Engineer: The surface this nanobody covers is a patch made mostly of loops on a cupin domain protein from Pseudodesulfovibrio.

The target is: MPDITRMFRGPLNDFEVEVVFGGTEDTSPYEAHTYEEYVFLAEGEIVVTRDDRDEPETFTGPAYLHVPTGVMHSFDLRKTPTRLVVIHPARNDGGV

The starting binder is: QVQLQESGGGLVQAGGSLRLSCAASGRTSDIDYMGWFRQAPGKEREFVATVELSTGSTVYADFVKGRFTLSRDNAKNMVYLQMNSLKPEDTAVYYCGAFVPIEDSPYGGYYIYWGQGTQVTVSS

Backbone model:
Amino acid sequence: MPDITRMFRGPLNDFEVEVVFGGTEDTSPYEAHTYEEYVFLAEGEIVVTRDDRDEPETFTGPAYLHVPTGVMHSFDLRKTPTRLVVIHPARNDGGV
Amino acid sequence: QVQLQESGGGLVQAGGSLRLSCAASGRTSDIDYMGWFRQAPGKEREFVATVELSTGSTVYADFVKGRFTLSRDNAKNMVYLQMNSLKPEDTAVYYCGAFVPIEDSPYGGYYIYWGQGTQVTVSS
Repeated sequence: MPDITRMFRGPLNDFEVEVVFGGTEDTSPYEAHTYEEYVFLAEGEIVVTRDDRDEPETFTGPAYLHVPTGVMHSFDLRKTPTRLVVIHPARNDGGV
Repeated sequence: QVQLQESGGGLVQAGGSLRLSCAASGRTSDIDYMGWFRQAPGKEREFVATVELSTGSTVYADFVKGRFTLSRDNAKNMVYLQMNSLKPEDTAVYYCGAFVPIEDSPYGGYYIYWGQGTQVTVSS
């Protein structure tokens, strides 16, 4: 598992920024959320698999992407180090 | 498993109304959220509305602007999307989605089951 640090969570538990520190062989589960997320890939490389695309997509930092509500997705980190900033502008499930 | 069946789509003139229905079957007690999404030709599937089945709390995409109302009937495992003041831009295939928690997810994520879709066509 990558090292995930919550940088910020608003007082209504709805806005969130996370910083992800990971490397080769780190992955996220294939899942969807009831909210959207924006990902800034500051450094490194990820392969994104998502159910609204025909094929996995590779991103090399710096880059950004958007995962809409309801899109099944997973990230596969392909470089050490890989650094992400993940932003949840309207997280509506009370958090994990 | 969860199965979803949409109905209620059709052809309607601009300004008109339609009511979409989605029936859930199978392991319906596992579903936390249900909602509607839509996809026009050549465009990505986009979020329309969701409801948390336990509370009735709803979230709508900004473009809805009060024109659509999502409601639920937990006894029948149904959700409904009442669509009013329809515009040609609302033309799309509408999909019902059901969000089932992934039990061991460290992030609290969901698996989504999809229906087959129902066509809504709004003529000008």

How do they meet?

Analyst: The binder's CDR3 loop lies along target P29 to T34 and reaches G70 and M72. From the binder's framework, F37 and F47 rest against target T69, and E44 forms a salt bridge with target R53. Numbering is sequential along each chain, not an antibody scheme. All structures and outcomes here are computed predictions, not measurements.

Engineer: Does G109D/Y111N make the binder stickier in the predictions?

Analyst: No, it is predicted to be far less sticky. In CDR3, G109 grazes target E31, A32 and H33, while Y111 leans on target M72. The variant has no reliable placement. Aspartate may be repelled by E31, but the two changes cannot be separated.

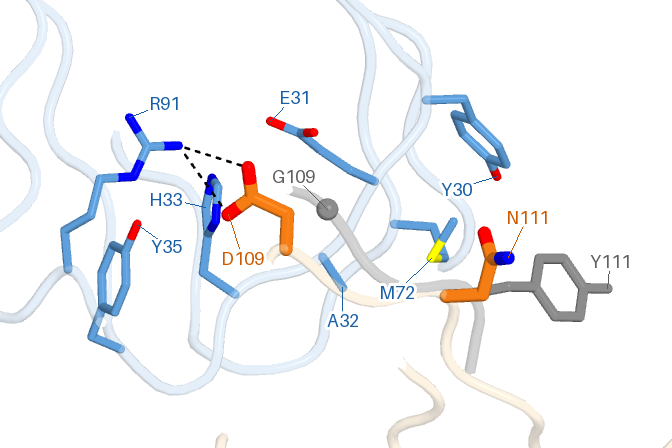
G109D/Y111N near target E31, H33 and M72, with old side chains gray, new ones orange and target residues blue. Here and below, any dashes link polar atoms that lie close in one sampled model; the text counts only contacts that most of the models share.

Engineer: Is Y33D/Y107F/G109N expected to enhance binding?

Analyst: No, it greatly reduces predicted binding. Binder Y33, in CDR1, normally meets target T34, and Y107, in CDR3, covers target I4, P29 and E31. Removing a ring at 33 or crowding 109 could hurt, but there is no trustworthy complex to inspect.

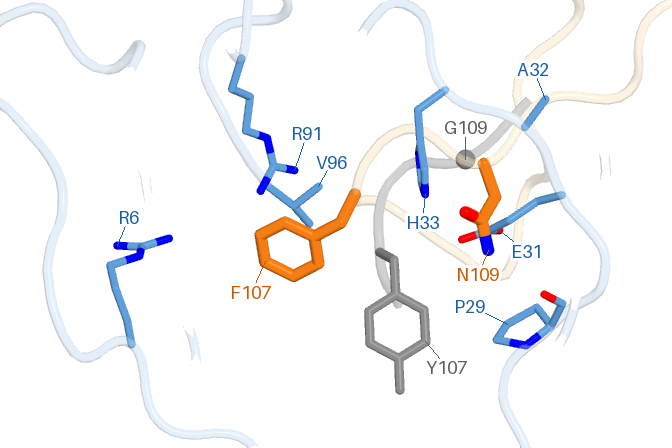
Y107F and G109N laid onto the earlier pose, near target P29, E31 and H33.

Engineer: Is I102G harmful or helpful?

Analyst: Harmful, by prediction. I102 in CDR3 rests against target E31, and with glycine the binder's position becomes uncertain. Glycine has no side chain to make that contact and may also loosen the loop.

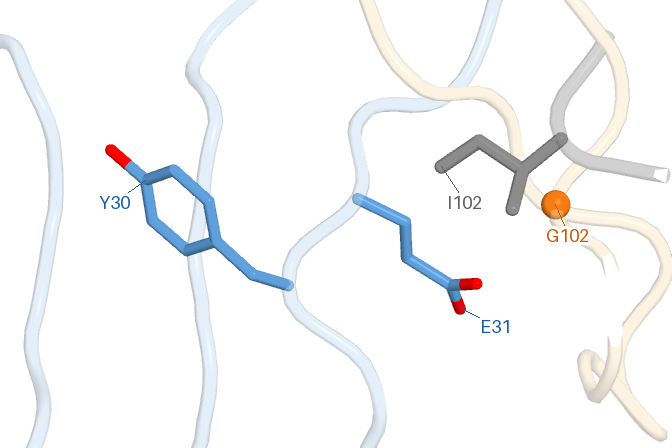
I102G beside target Y30 and E31.

Engineer: What's the predicted effect of F99A/Y111F on binding?

Analyst: Negative, and strongly so. In CDR3, F99 spans target T34 and G70, and Y111 contacts target M72. The variant finds no convincing fit. Losing the ring at 99 seems more disruptive than losing a hydroxyl at 111, though neither is tested alone.

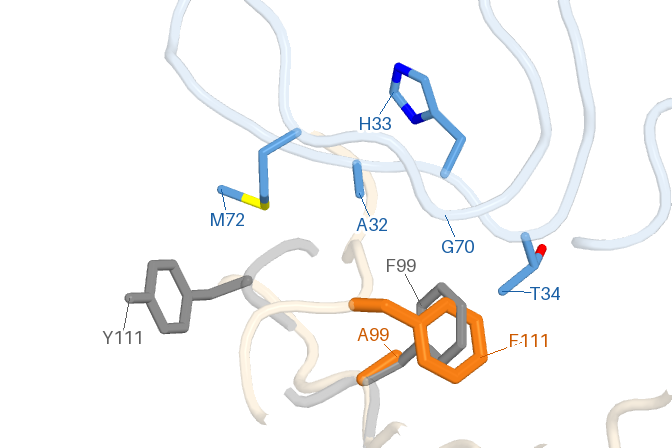
F99A/Y111F laid onto the earlier pose, near target T34, G70 and M72.

Engineer: Should I112V make the binder stickier?

Analyst: Yes, it is predicted to be stickier and becomes the best design so far. Isoleucine at this CDR3 position touches target A32, G70 and M72, whereas valine keeps only G70. The framework gains contacts, though: binder Q39 hydrogen-bonds to the backbone of target D52, and binder E44 hydrogen-bonds to target H66 and meets P68. A smaller side chain may let the framework settle closer.

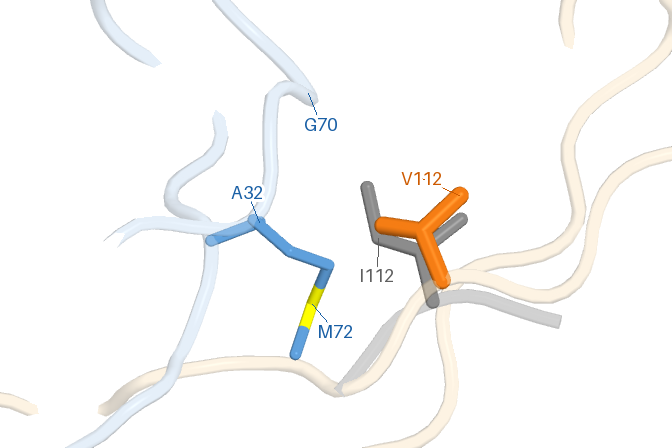
I112V beside target A32, G70 and M72.

Engineer: With V112 kept, does G108F/G109E/Y110P enhance modelled binding?

Analyst: No, modelled binding falls sharply, with no dependable arrangement. Both CDR3 glycines skim target H33, and binder Y110 lies against target T34 while making a backbone-to-backbone hydrogen bond with A32. Proline lacks an amide hydrogen and restricts the backbone, so it could break that pairing. The bulkier replacements for glycine could also interfere.

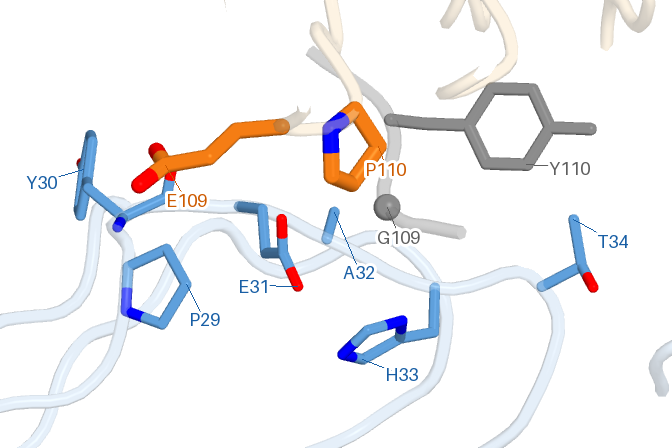
Y110P and G109E laid onto the earlier pose, near target E31, A32 and T34.

Engineer: Does I102Q/G109S help or harm?

Analyst: It helps, the prediction says, and both changes carry forward. Binder 102 trades its contact with target E31 for a hydrogen bond to the backbone of Y30. Binder S109 sits against E31 and hydrogen-bonds to it, where glycine only brushed past. These polar contacts plausibly outweigh those lost between binder Y107 and target E31, and between binder W114 and target G70.

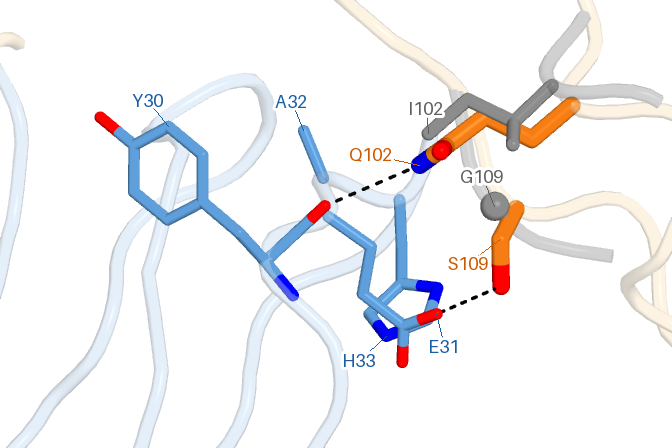
I102Q/G109S with target Y30, E31, A32 and H33.

Engineer: What does S109H do to predicted binding?

Analyst: Negative, by a wide margin. Serine's small hydroxyl suits the carboxylate of target E31, while with histidine the binder cannot be placed reliably. The ring is probably too large to sit this close to the target loop.

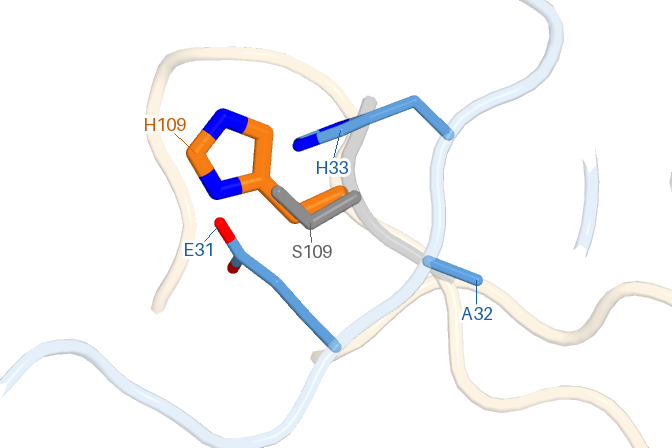
S109H beside target E31, A32 and H33.

Engineer: Is Y33T/V59L/S109N predicted to be stickier?

Analyst: No, far less sticky in the prediction. Binder Y33 touches target T34 and V96 in the best design so far, and V59, in CDR2, touches target G95. Neither replacement holds a contact. Binder N109 hydrogen-bonds to target H33 as well as E31, but binder Q102 loses its bond to target Y30. An extra hydrogen bond in one place need not improve the whole interface.

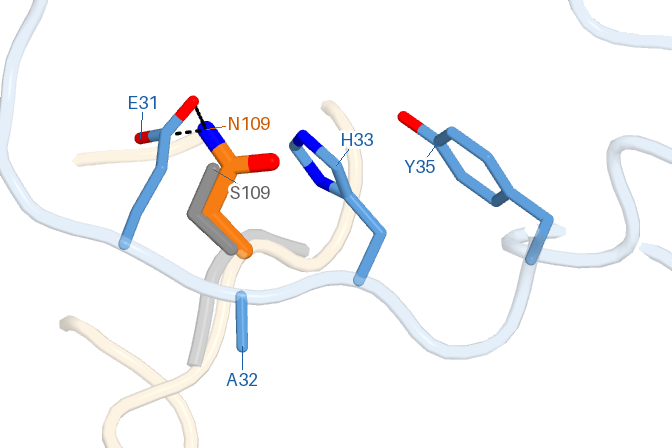
S109N with target E31, A32, H33 and Y35.

Engineer: Does G108R/Y110F/Y111Q enhance computed binding?

Analyst: Yes, computed binding improves, and all three changes stay. Binder R108 makes a backbone hydrogen bond to target H33, where glycine had no lasting contact. F110 preserves the contacts with target A32 and T34, and Q111 still meets target M72, so neither tyrosine seems essential. Elsewhere, binder F47 reaches target V96, binder Y107 reaches target R91, and binder E44 is no longer close to the like charge of target D52. No single change can take the credit.

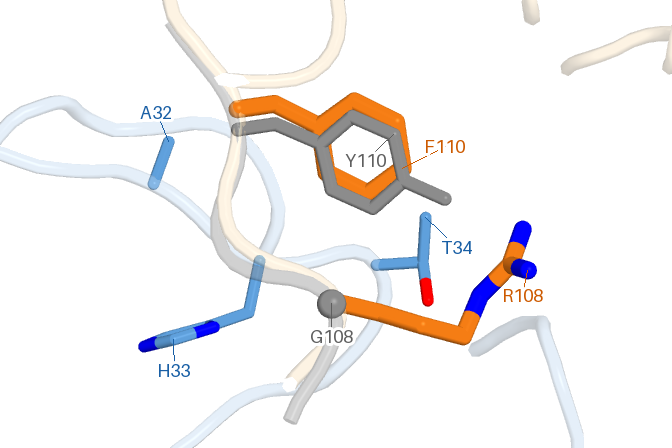
Y110F and G108R with target A32, H33 and T34.

Engineer: Is E103R/Y107K harmful or helpful?

Analyst: Neither, apparently: predicted binding is about level, so the pair is not kept. Binder 103, in CDR3, stays clear of the target with either charge. K107 gives up the tyrosine's contact with target R91, which suggests that contact matters little.

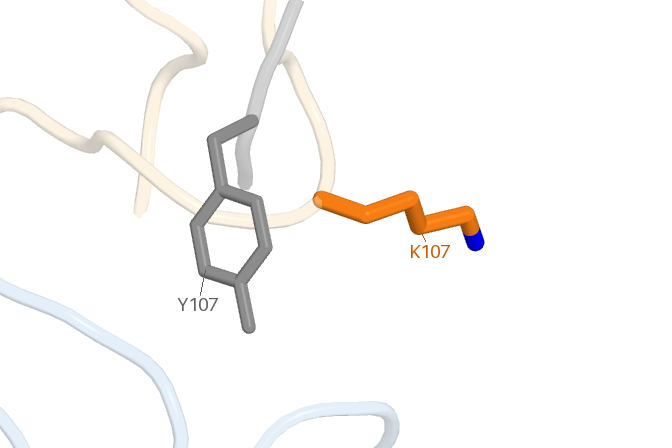
Y107K with the old binder laid onto the new pose and no target residue near enough to draw.

Engineer: What's the expected effect of F99W/S109W on binding?

Analyst: Strongly negative in the prediction, with no settled placement. Binder F99 fits against target T34 and G70, and binder S109 bonds to target E31. Tryptophan enlarges both. Given the histidine result, crowding at 109 is a likely contributor.

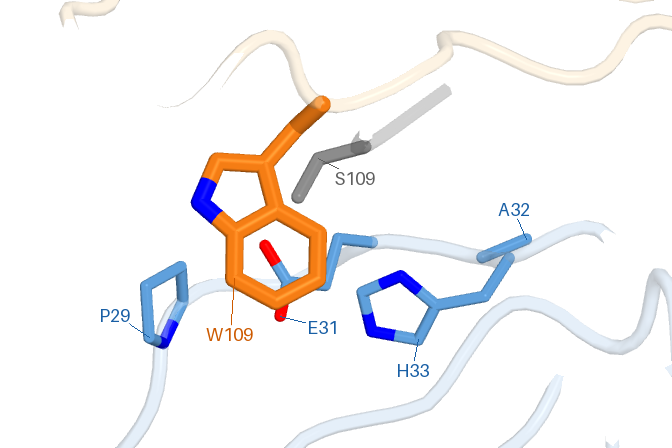
S109W laid onto the earlier pose, near target P29, E31 and H33.

Engineer: Does F99Y/Y107L/S109L make the modelled binder stickier?

Analyst: No, it is modelled as much less sticky, and its contacts are uncertain. Leucine at 109 adds bulk and cannot replace serine's hydrogen bond to target E31. That may be enough, but a new hydroxyl at 99, near target T34 and G70, or losing the ring beside target R91 could contribute.

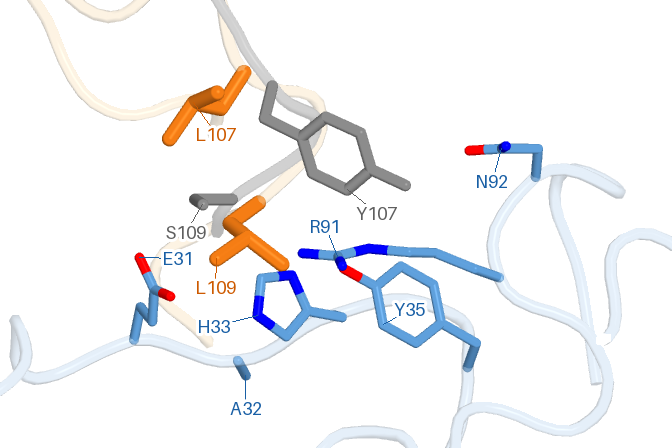
Y107L and S109L laid onto the earlier pose, near target E31, H33 and R91.

Engineer: Is T58I/Y107K/V112A expected to enhance binding?

Analyst: Yes, it enhances predicted binding and becomes the best design so far. Binder 58, in CDR2, has no stable contact before or after. K107 leaves target R91 and just grazes D93, while A112 keeps target M72 but releases G70. Binder F99 and F110 both close onto target A32, with F99 leaving T34. Alanine may make room for those rings, although this round does not isolate it.

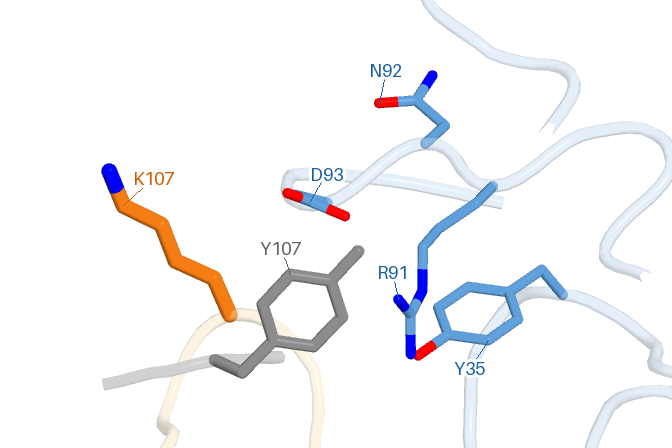
Y107K near target Y35, R91, N92 and D93.

Engineer: Is A112L helpful or harmful?

Analyst: Harmful, according to the prediction. Leucine touches target A32 and G70 as well as M72, but binder F99 moves off A32 and back to T34. As with the original isoleucine, a large side chain here makes more contacts of its own yet seems to keep its neighbours from seating well.

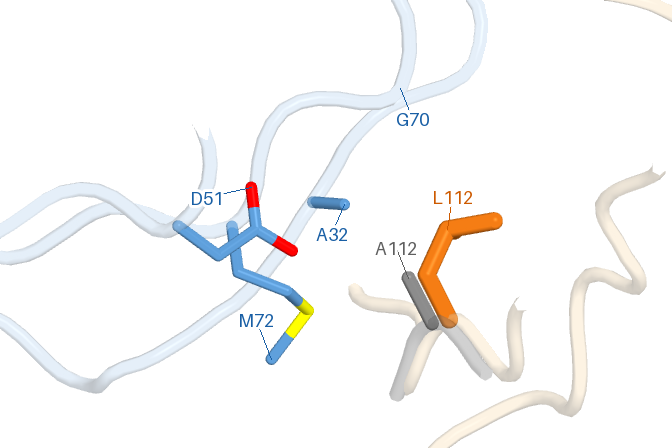
A112L with target A32, D51, G70 and M72.

Engineer: What's the computed effect of V59L on binding?

Analyst: Neutral, so valine stays. In this design neither side chain at this CDR2 position holds on to the target. That hints that the other changes caused the earlier drop with Y33T/V59L/S109N, though the surrounding design differs.

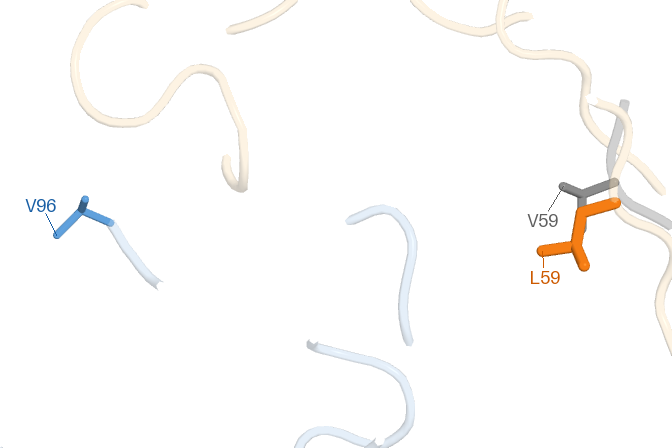
V59L near target V96.

Engineer: Should Y33N/S109T/A112L make the binder stickier?

Analyst: No, it is predicted to be far less sticky, with no credible docking. It removes the binder's ring beside target T34, adds a methyl group beside target E31, and puts leucine back beside target M72. Leucine alone does less damage, so the change at 33, at 109 or both probably adds to it.

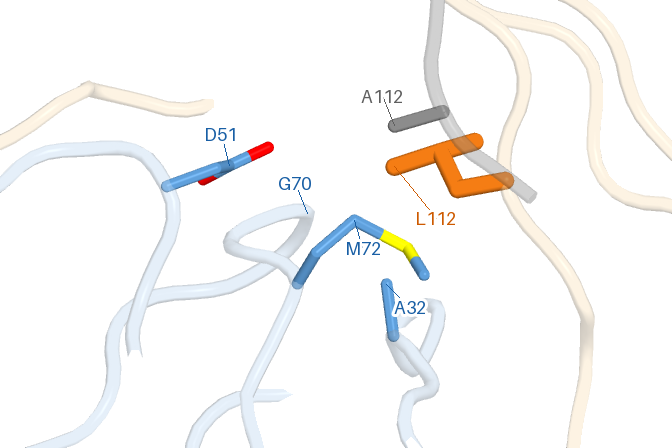
A112L near target A32, G70 and M72.

Engineer: Does Y33V/T50I enhance predicted binding?

Analyst: No, predicted binding drops steeply. Binder V33 scarcely reaches target T34, where tyrosine rested against it, and binder 50, in CDR2, has no regular contact either way. The binder shifts, and its R108 loses a salt bridge with target D93. Either the missing ring or an indirect effect of I50 could cause the shift.

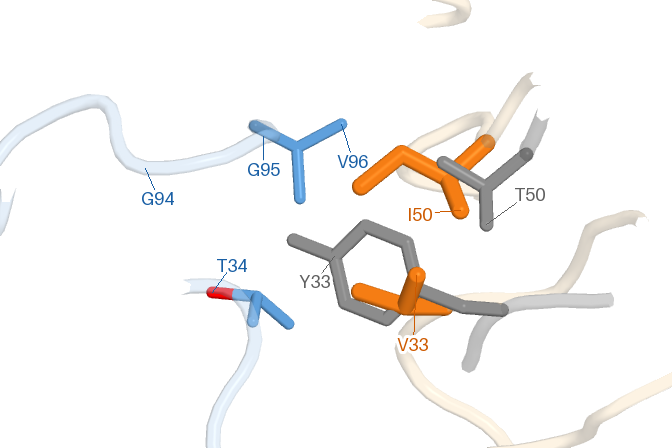
Y33V/T50I with target T34, G94, G95 and V96.

Engineer: Is K107T/F110K/A112L harmful or helpful?

Analyst: Very harmful, by prediction, and the variant's position is unresolved. Binder K107 only skims target D93, but F110 lies against target A32 and T34 and pairs with the A32 backbone. A flexible, charged lysine is probably a poor substitute for that ring, and leucine at 112 is already unfavorable alone.

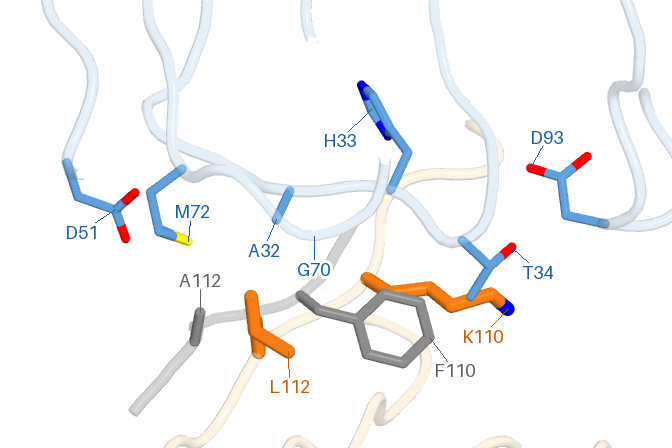
F110K and A112L with target A32, T34, G70 and M72.

Engineer: Which design is best overall?

Analyst: The one carrying T58I/I102Q/Y107K/G108R/G109S/Y110F/Y111Q/I112A. It is predicted to bind far better than the start, with a confidently modelled interface.

Its sequence is: QVQLQESGGGLVQAGGSLRLSCAASGRTSDIDYMGWFRQAPGKEREFVATVELSTGSIVYADFVKGRFTLSRDNAKNMVYLQMNSLKPEDTAVYYCGAFVPQEDSPKRSFQAYWGQGTQVTVSS

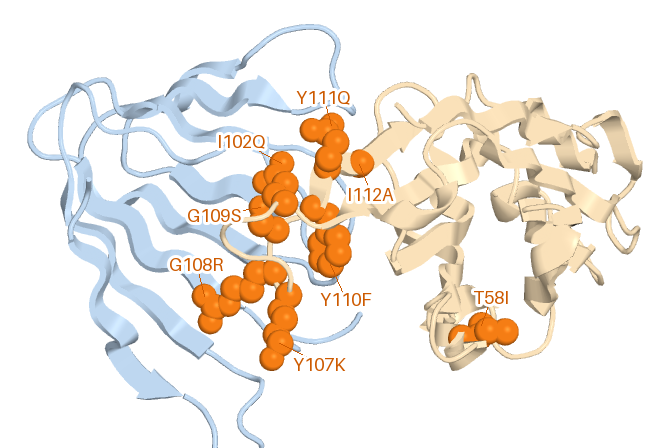
The whole final complex, with the target pale blue, the binder pale orange and side chains that differ from the start as orange spheres.

Engineer: What does this target want from a binder?

Analyst: The predictions favor a CDR3 that follows target Y30 to T34 closely, with hydrogen bonds from binder Q102 to the Y30 backbone, from S109 to E31, and from the backbones of F110 and R108 to A32 and H33. R108 also pairs with target D93, despite the nearby positive charges of target R9 and R91.

They favor a small polar residue at binder 109 and a small nonpolar one at 112, which sits with Q111 against target M72. Aromatic rings at binder 33, 99 and 110 appear worth keeping against target A32, T34 and G70, though that evidence comes from combined changes. The framework carries part of the interface too: F37, F47 and W114 cover target T69 and G70, Q39 and R45 bond to target D52, and E44 forms salt bridges with target R50 and R53.

Binder 59, 103 and 107 seem tolerant. The predictions argue against glycine at 102, leucine or isoleucine at 112, and anything larger than serine at 109, where every such variant fares much worse, although only histidine is tested alone.